The target is a bacterial zinc transporter, with the sequence: MSHHDHDDHHHNDGHAHAHSHSHHHDHAPAEMSFPEKMIKLLDHWIKHNDEHAKTYKGWADQARQNHLGRAALLIEEAAAMNLAVNEKFEQARALVDKK

The starting antibody Fv, with its heavy and light chains each numbered sequentially, is: VH: QVQLVQSGAEVKKPGSSVKVSCKASGYTSRKFRMHWVRQAPGQGLEWIGYINTRIDDVEYNQKFKDKATITADESTNTAYMELSSLRSEDTAVYYCARLLFLGSYWGQGTLVTVSS VL: DIQMTQSPSTLSASVGDRVTITCSASSSLFAIHWYQQKPGKAPKLLIYTTNNLESGVPARFSGSGSGTEFTLTISSLQPDDFATYYCHQAIYTPLTFGQGTKVEVK

Co-folded model of the target and the binder:
């Protein structure tokens, strides 16, 4: 079964596929300010890192059950390191939110 | 200045339950992560569990999985921990804490005393 | 579960002494934290990620180590330093603490 292109930029006929957005939110013609964009991006990154850390822990458990205990430890350490990454993003977010 | 303010001390009878609250003040985040740690009289620190409201995740130390229930109310920036079926060995100070990799914040502690 | 074992459990010392507390982990750890706790108070972070002083912590405190062996050193003990000290790992759940080291007046 072959994959269809799901907008992953693997050929040139792909123009930009239809966006989920065009030019507007709500009834406001103005775009989000750069600080507002940064806050949403940082919130997005933090959430994704938290989700990834949980996924890593889940796969570390599978690895342990399959006799890959040393790899499991490293994967769990990587998950914990996401806490430090997210702490930096939260600090950056706070500075942007101050204006 | 972030502060974690916990509910007051409780005296409980065996078999009852208690719900300890932990409110973050001076901070306007709608999403938060919170740990719970206990300390029995004259004893060390034990991690009970953790809630992450950003991804709706709760993890427990297996020792406490049938004792503690951790919840949160994001609208009030408050985390809760309920202890069920209290016994005398549940007597301890219970802390909420933000246990960050690069720092930490601790509540003042809530003494729960379980006695007949 | 990662066992954190501190040595000694109790240490008698005088003002001006050099104090060293060790923490041994049951598995290799990337980093650990050190806490100070006084009676009736919440733990206070002293050192994060093995060797970084928390803001406001006096320079007489230092941390070192790697792998399974870590140390907290107080270069010249002061009256304010009589307290219980805990090592802590925040890498593997369940998160764990050492059993504590009480530093008391000789």
């Amino acid at each position: 079964m072959s994959h269809h292109d799901h907008d992953d930029h693997h050929h040139n006929d792909g123009h930009a596929h239809a966006h989920s957005h065009s030019h507007h939110h709500d009834h406001a013609p103005a775009e989000m300010s750069f600080p507002e964009k940064m806050i949403k991006l940082l919130d997005h990154w933090i959430k994704h890192n938290d989700e990834h850390a949980k996924t890593y822990k889940g796969w570390a458990d599978q690895a342990r059950q399959n006799h890959l205990g040393r790899a499991a430890l490293l994967i769990e350490e990587a998950a914990a390191m996401n806490l430090a990454v997210n702490e930096k993003f939260e600090q950056a977010r706070a500075l942007v939110d101050k204006k | 200045q972030v502060q974690l303010v916990q509910s007051g001390a409780e005296v409980k009878k065996p078999g009852s339950s208690v719900k300890v609250s932990c409110k973050a003040s001076g901070y306007t985040s709608r999403k938060f992560r919170m740990h719970w740690v206990r300390q029995a009289p004259g004893q060390g620190l034990e991690w009970i569990g953790y809630i992450n409201t950003r991804i709706d995740d709760v993890e427990y130390n297996q020792k406490f999985k049938d004792k503690a229930t951790i919840t949160a109310d994001e609208s009030t920036n408050t985390a809760y921990m309920e202890l069920s079926s209290l016994r005398s060995e549940d007597t301890a100070v219970y802390y909420c804490a933000r246990l960050l990799f690069l720092g930490s914040y601790w509540g003042q502690g809530t003494l729960v005393t379980v006695s007949s | 579960d990662i066992q954190m074992t501190q040595s000694p459990s109790t240490l008698s010392a005088s003002v001006g002494d050099r104090v060293t507390i060790t923490c041994s982990a049951s598995s290799s750890l990337f980093a650990i934290h050190w806490y100070q706790q006084k009676p009736g108070k919440a733990p206070k972070l002293l050192i994060y990620t093995t060797n970084n002083l928390e803001s406001g912590v006096p320079a007489r405190f230092s941390g070192s180590g790697s792998g399974t062996e870590f140390t907290l050193t107080i270069s010249s003990l002061q009256p304010d330093d009589f307290a219980t000290y805990y090592c802590h790992q925040a890498i593997y759940t369940p998160l764990t603490f050492g059993q504590g080291t009480k530093v008391e007046v000789k």

All structures and outcomes here are computational predictions, and none has been measured.

What does heavy L100N do to the starting design, our initial reference? Heavy Leu100, in CDR-H3, rests against target Glu87.

Result: The design ranks about level, so the reference stays. Asn100 also lies against target Glu87, which suggests that this contact does not require a hydrophobic side chain.

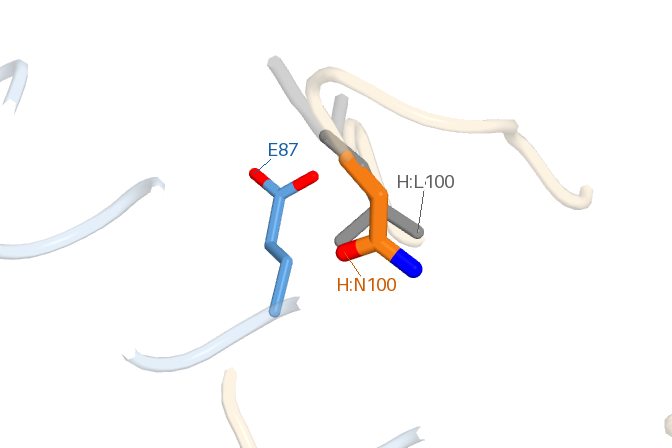
Heavy L100N beside target Glu87, with the old side chain in gray, the new one in orange and the target residue in blue. Here and below, any dashes link polar atoms that lie close in one sampled model; the text goes by what most predictions agree on, which may be fewer bonds.

How does heavy N52R fare? In CDR-H2, Asn52 makes a hydrogen bond to target Asp50.

Result: It scores below the reference and is dropped. The antibody cannot be placed on the target with confidence. Arginine could in principle pair with an aspartate, but it may be too long for this spot.

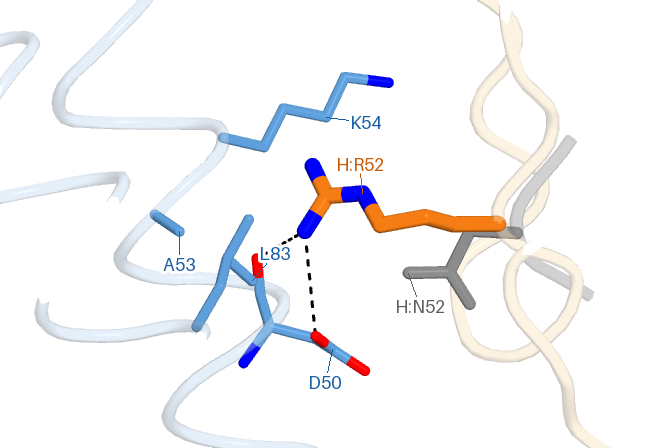
Heavy N52R with target Asp50, Ala53, Lys54 and Leu83.

What follows from heavy R33H? Arg33, in CDR-H1, only grazes target Asp50.

Result: The substitution is predicted to be harmless, but brings no gain and is not kept. His33 has no consistent contact with the target, and the salt bridge from heavy Glu59 to target Lys57 disappears at no evident cost.

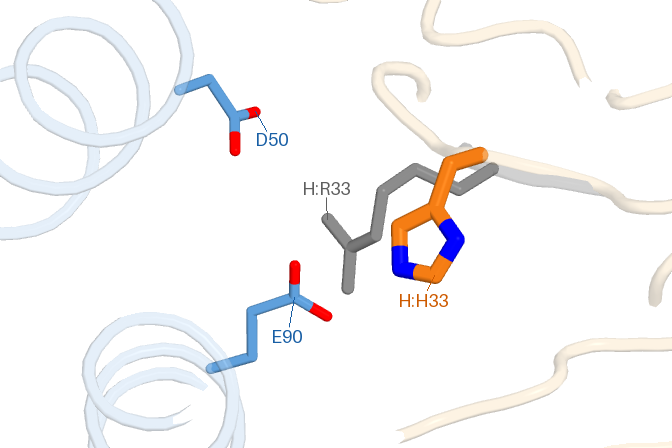
Heavy R33H with target Asp50 and Glu90.

What about heavy N52Q, which lengthens the amide side chain that hydrogen-bonds to target Asp50?

Result: The design scores about the same, and the reference is unchanged. Gln52 preserves the hydrogen bond. The position seems to accept either neutral amide more readily than the larger, charged arginine.

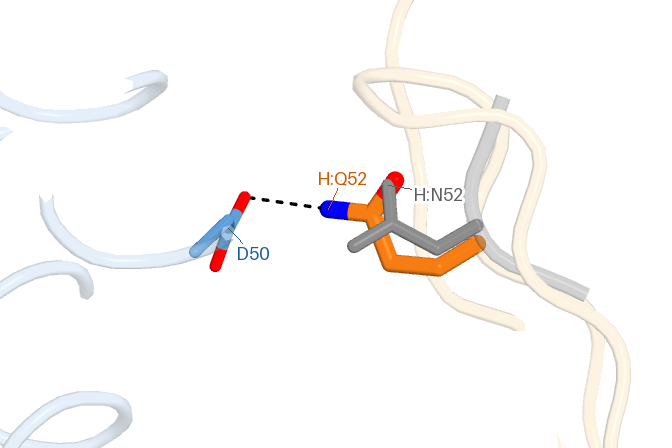
Heavy N52Q with target Asp50.

How does light T93R compare? Thr93, in CDR-L3, makes only glancing contact with target Lys57.

Result: It ranks higher and becomes the reference. Arg93 forms salt bridges with target Asp61 and Glu76, lies along target Lys57 and hydrogen-bonds to that residue's backbone. It also makes a backbone hydrogen bond with Glu76. Reaching two acids that threonine could not probably outweighs both the nearby positive charge of target Arg64 and the loss of light Tyr92's hydrogen bond to the backbone of target Leu73.

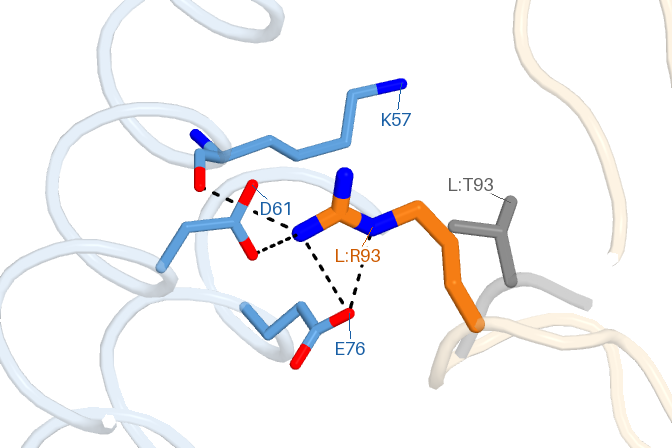
Light T93R with target Lys57, Asp61 and Glu76.

What happens with heavy F101G? Phe101, in CDR-H3, sits against target Ala84 and Glu87 and makes a backbone hydrogen bond to the latter.

Result: The design ranks alongside the reference and is not adopted. Gly101 merely brushes target Glu87 and Gln91. The contacts do not explain why removing the ring costs so little.

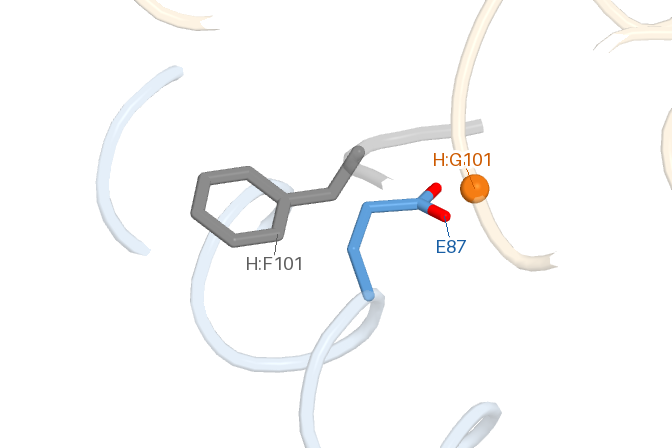
Heavy F101G with target Glu87, the old binder overlaid on the new pose.

Does heavy L100S matter? It puts a small hydroxyl side chain in place of the leucine that touches target Glu87.

Result: It is neither superior nor inferior by the score, and leucine stays. Ser100 hardly reaches Glu87, so the leucine's packing appears to contribute little.

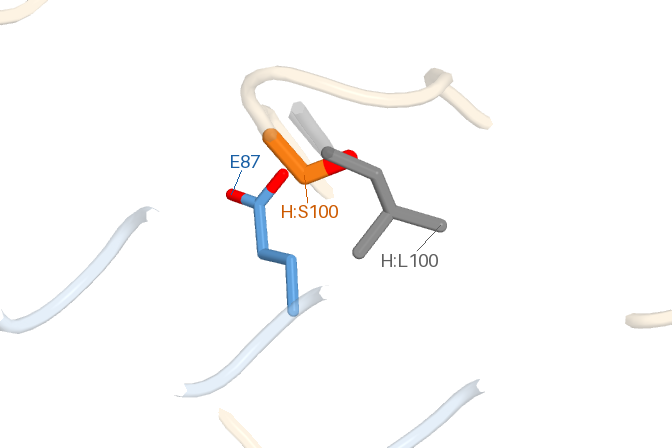
Heavy L100S with target Glu87.

Where does heavy R33I rank? In the current reference, Arg33 forms a salt bridge with target Asp50.

Result: It ranks about equal and is set aside. Ile33 only skims Asp50. Heavy Arg54 also loses contact with target Lys47, and light Tyr92 loses its hydrogen bond to target Glu77. The salt bridge from position 33 looks dispensable.

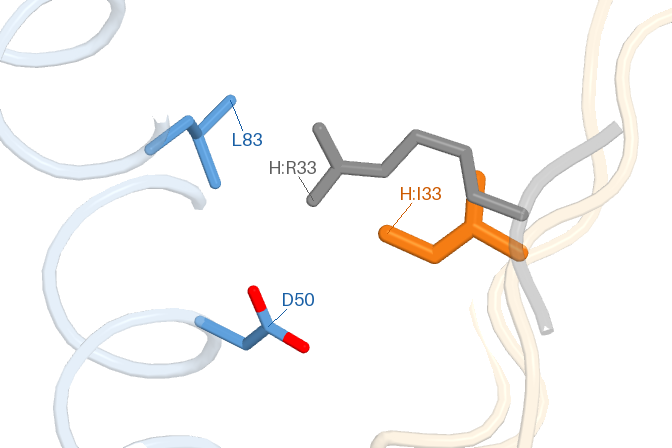
Heavy R33I with target Asp50 and Leu83.

And heavy R33D, which exchanges that same partner of target Asp50 for an acid?

Result: This substitution is predicted to be harmful and is dropped. Asp33 sits near the like charge of target Glu90. Heavy Leu102 gains contact with target Ala84, but heavy Arg54 leaves target Lys47, and target Lys57 loses its salt bridge with heavy Glu59 and its backbone hydrogen bond with light Arg93. Since histidine and isoleucine are tolerated, repulsion is a likelier cause than the absence of arginine.

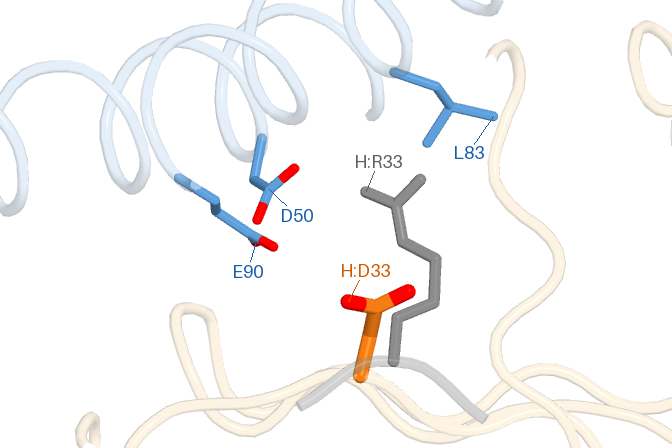
Heavy R33D with target Asp50, Leu83 and Glu90.

What is the effect of heavy I55R? Ile55, in CDR-H2, nestles against target Asp50 and Lys54.

Result: The design scores far below the reference, which stands. No reliable binding pose emerges. Despite the neighbouring acid, a long, positive side chain may fit poorly beside target Lys54.

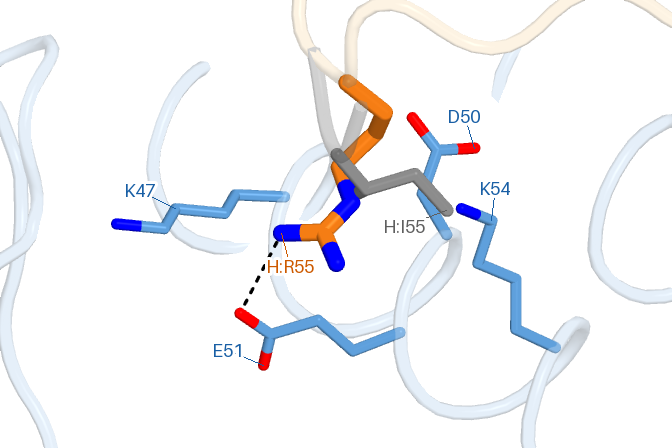
Heavy I55R with target Lys47, Asp50, Glu51 and Lys54.

How does heavy L100K fare? Here lysine replaces the leucine lying against target Glu87.

Result: It scores far above the reference and takes its place, carrying light T93R along. Lys100 still rests against Glu87, while heavy Leu102 loses contact with target Lys88. Neutral asparagine and serine make little difference here, so a positive charge near an acidic surface is a plausible cause. No salt bridge appears, however, and the contacts alone do not account for so large a gain.

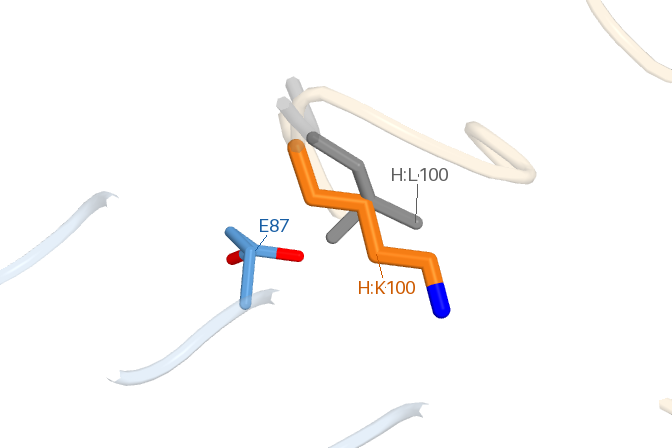
Heavy L100K with target Glu87.

What does heavy L102F do? In this reference, Leu102 of CDR-H3 leans on target Gln91.

Result: The substitution is predicted to be helpful and joins the reference. Phe102 lies across target Ala84, Glu87 and Lys88, with a backbone hydrogen bond to Glu87. Heavy Phe101 now reaches target Ala80, although heavy Arg54 gives up its salt bridge with target Glu90. The broad ring probably covers the helix better, using the room left by the small alanine.

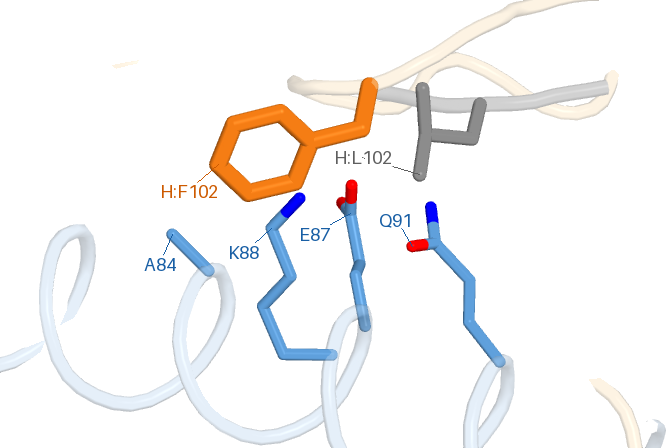
Heavy L102F with target Ala84, Glu87, Lys88 and Gln91.

What comes of heavy F101P? Phe101 now touches target Ala80, Ala84 and Glu87, and retains its backbone hydrogen bond to Glu87.

Result: The design ranks far lower and is discarded. Pro101 touches only Glu87, without the hydrogen bond. Heavy Phe102 loses its own backbone bond and its contacts with target Ala84 and Lys88, and a new salt bridge from heavy Lys100 to Glu87 does not compensate. Proline has no backbone NH and restricts the chain's shape, so it likely distorts the loop in a way glycine does not.

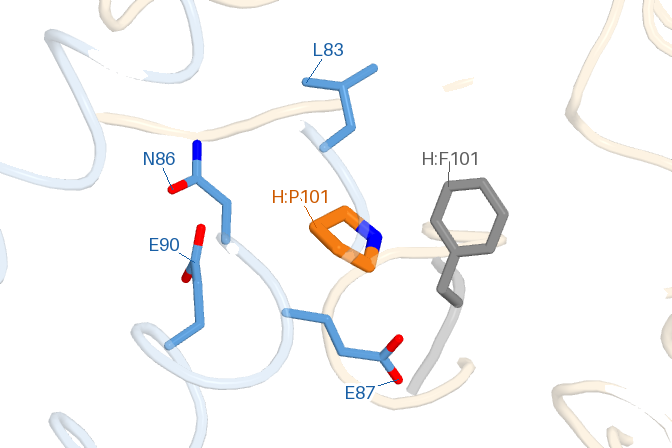
Heavy F101P with target Leu83, Asn86, Glu87 and Glu90, the old binder overlaid on the new pose.

How about heavy F101H, which puts a smaller, polar ring where phenylalanine meets target Ala80, Ala84 and Glu87?

Result: It is inferior by the score, so Phe101 stays. His101 touches and hydrogen-bonds to Glu87 but misses both alanines. Light Phe30 picks up target Ala80, while heavy Phe102 loses its contacts with Ala84 and Glu87, including the backbone bond. A polar ring may draw the loop into a less favorable arrangement. The tolerated glycine comes from a design without heavy Lys100 and Phe102, so the needs of this position may depend on its neighbours.

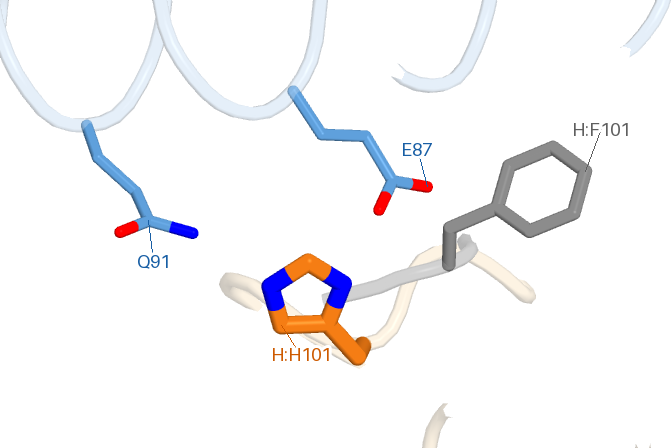
Heavy F101H with target Glu87 and Gln91, the old binder overlaid on the new pose.

Where does heavy I55W rank? In the reference, Ile55 contacts target Asp50, Glu51 and Lys54.

Result: It ranks far lower and is not kept. As with arginine here, the pose of the complex is uncertain. The two replacements differ in chemistry but are both large, which points to limited room.

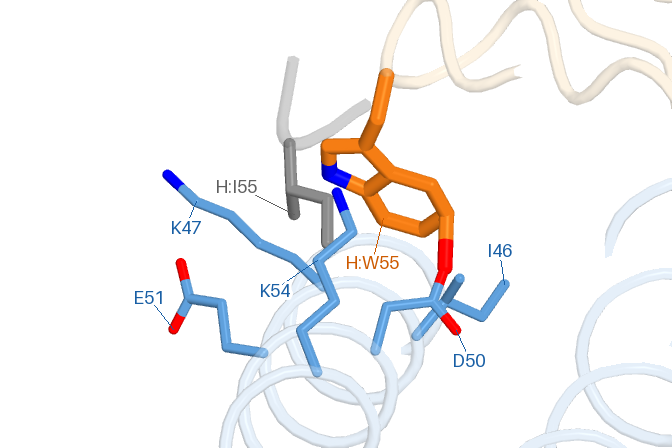
Heavy I55W with target Ile46, Lys47, Asp50, Glu51 and Lys54.

What is the effect of heavy E59W? Glu59, in CDR-H2, forms a salt bridge with target Lys57.

Result: The design scores below the reference, and Glu59 stays. Trp59 finds no lasting contact. Light Arg93 loses its hydrogen bond to the backbone of target Lys57 and no longer sits near target Arg64. The same salt bridge vanishes harmlessly with heavy R33H, so tryptophan's bulk or the disturbance of Arg93 may share the blame.

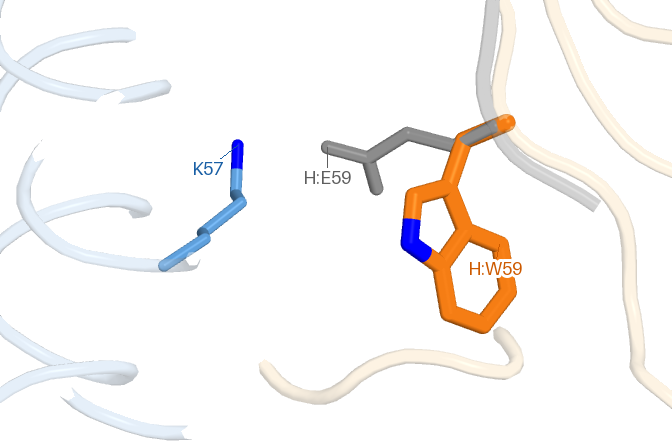
Heavy E59W with target Lys57.

How does heavy D57L compare? Asp57, in CDR-H2, both lies against target Lys54 and forms a salt bridge with it.

Result: The substitution is predicted to be harmful and is dropped. Leu57 still touches Lys54 but cannot pair with its charge, and light Arg93 again loses its bond to the backbone of target Lys57. Packing alone seems a poor replacement for the charge pair.

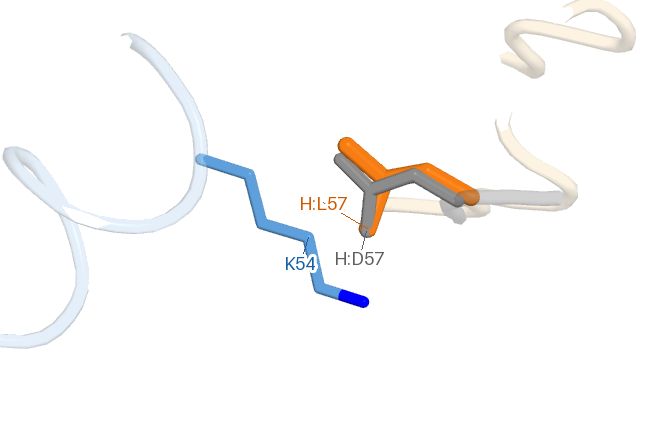
Heavy D57L with target Lys54.

The best design overall is heavy L100K + heavy L102F + light T93R. It ranks far higher than the start, and its interface is predicted with confidence. Its sequence is: VH: QVQLVQSGAEVKKPGSSVKVSCKASGYTSRKFRMHWVRQAPGQGLEWIGYINTRIDDVEYNQKFKDKATITADESTNTAYMELSSLRSEDTAVYYCARLKFFGSYWGQGTLVTVSS VL: DIQMTQSPSTLSASVGDRVTITCSASSSLFAIHWYQQKPGKAPKLLIYTTNNLESGVPARFSGSGSGTEFTLTISSLQPDDFATYYCHQAIYRPLTFGQGTKVEVK

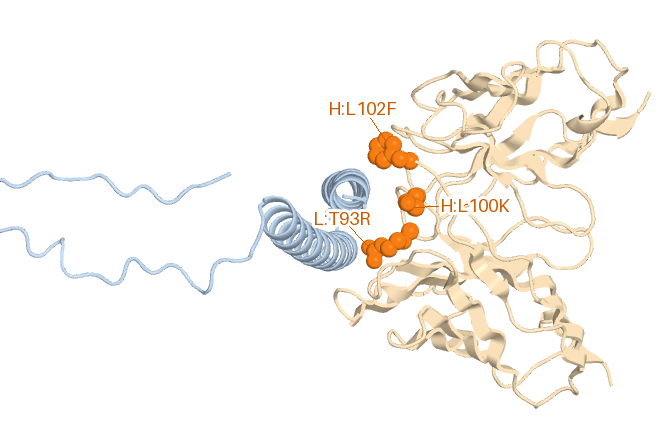
The whole final complex, with the target in pale blue, the binder in pale orange and the side chains that differ from the start as orange spheres.

On this helical, largely acidic site, the predictions favor positive side chains at particular places: arginine at light 93, reaching target Asp61 and Glu76, and lysine at heavy 100, beside target Glu87. They favor phenylalanines at heavy 101 and 102, which together cover target Ala80, Ala84, Glu87 and Lys88 and make backbone hydrogen bonds to Glu87. Light Phe30, Ile91 and Tyr92 extend the modelled packing along target Leu73 to Met81, though no substitution tests them.

In heavy CDR-H2, the predictions favor an amide at 52 for target Asp50, the compact isoleucine at 55, and acids at 57 and 59 facing target Lys54 and Lys57. Heavy Arg54, also untested, pairs with target Asp50. On the heavy chain, the things to avoid are arginine at 52, large side chains at 55, hydrophobic replacements for the acids at 57 and 59, a negative charge at the otherwise tolerant 33, and proline or histidine at 101.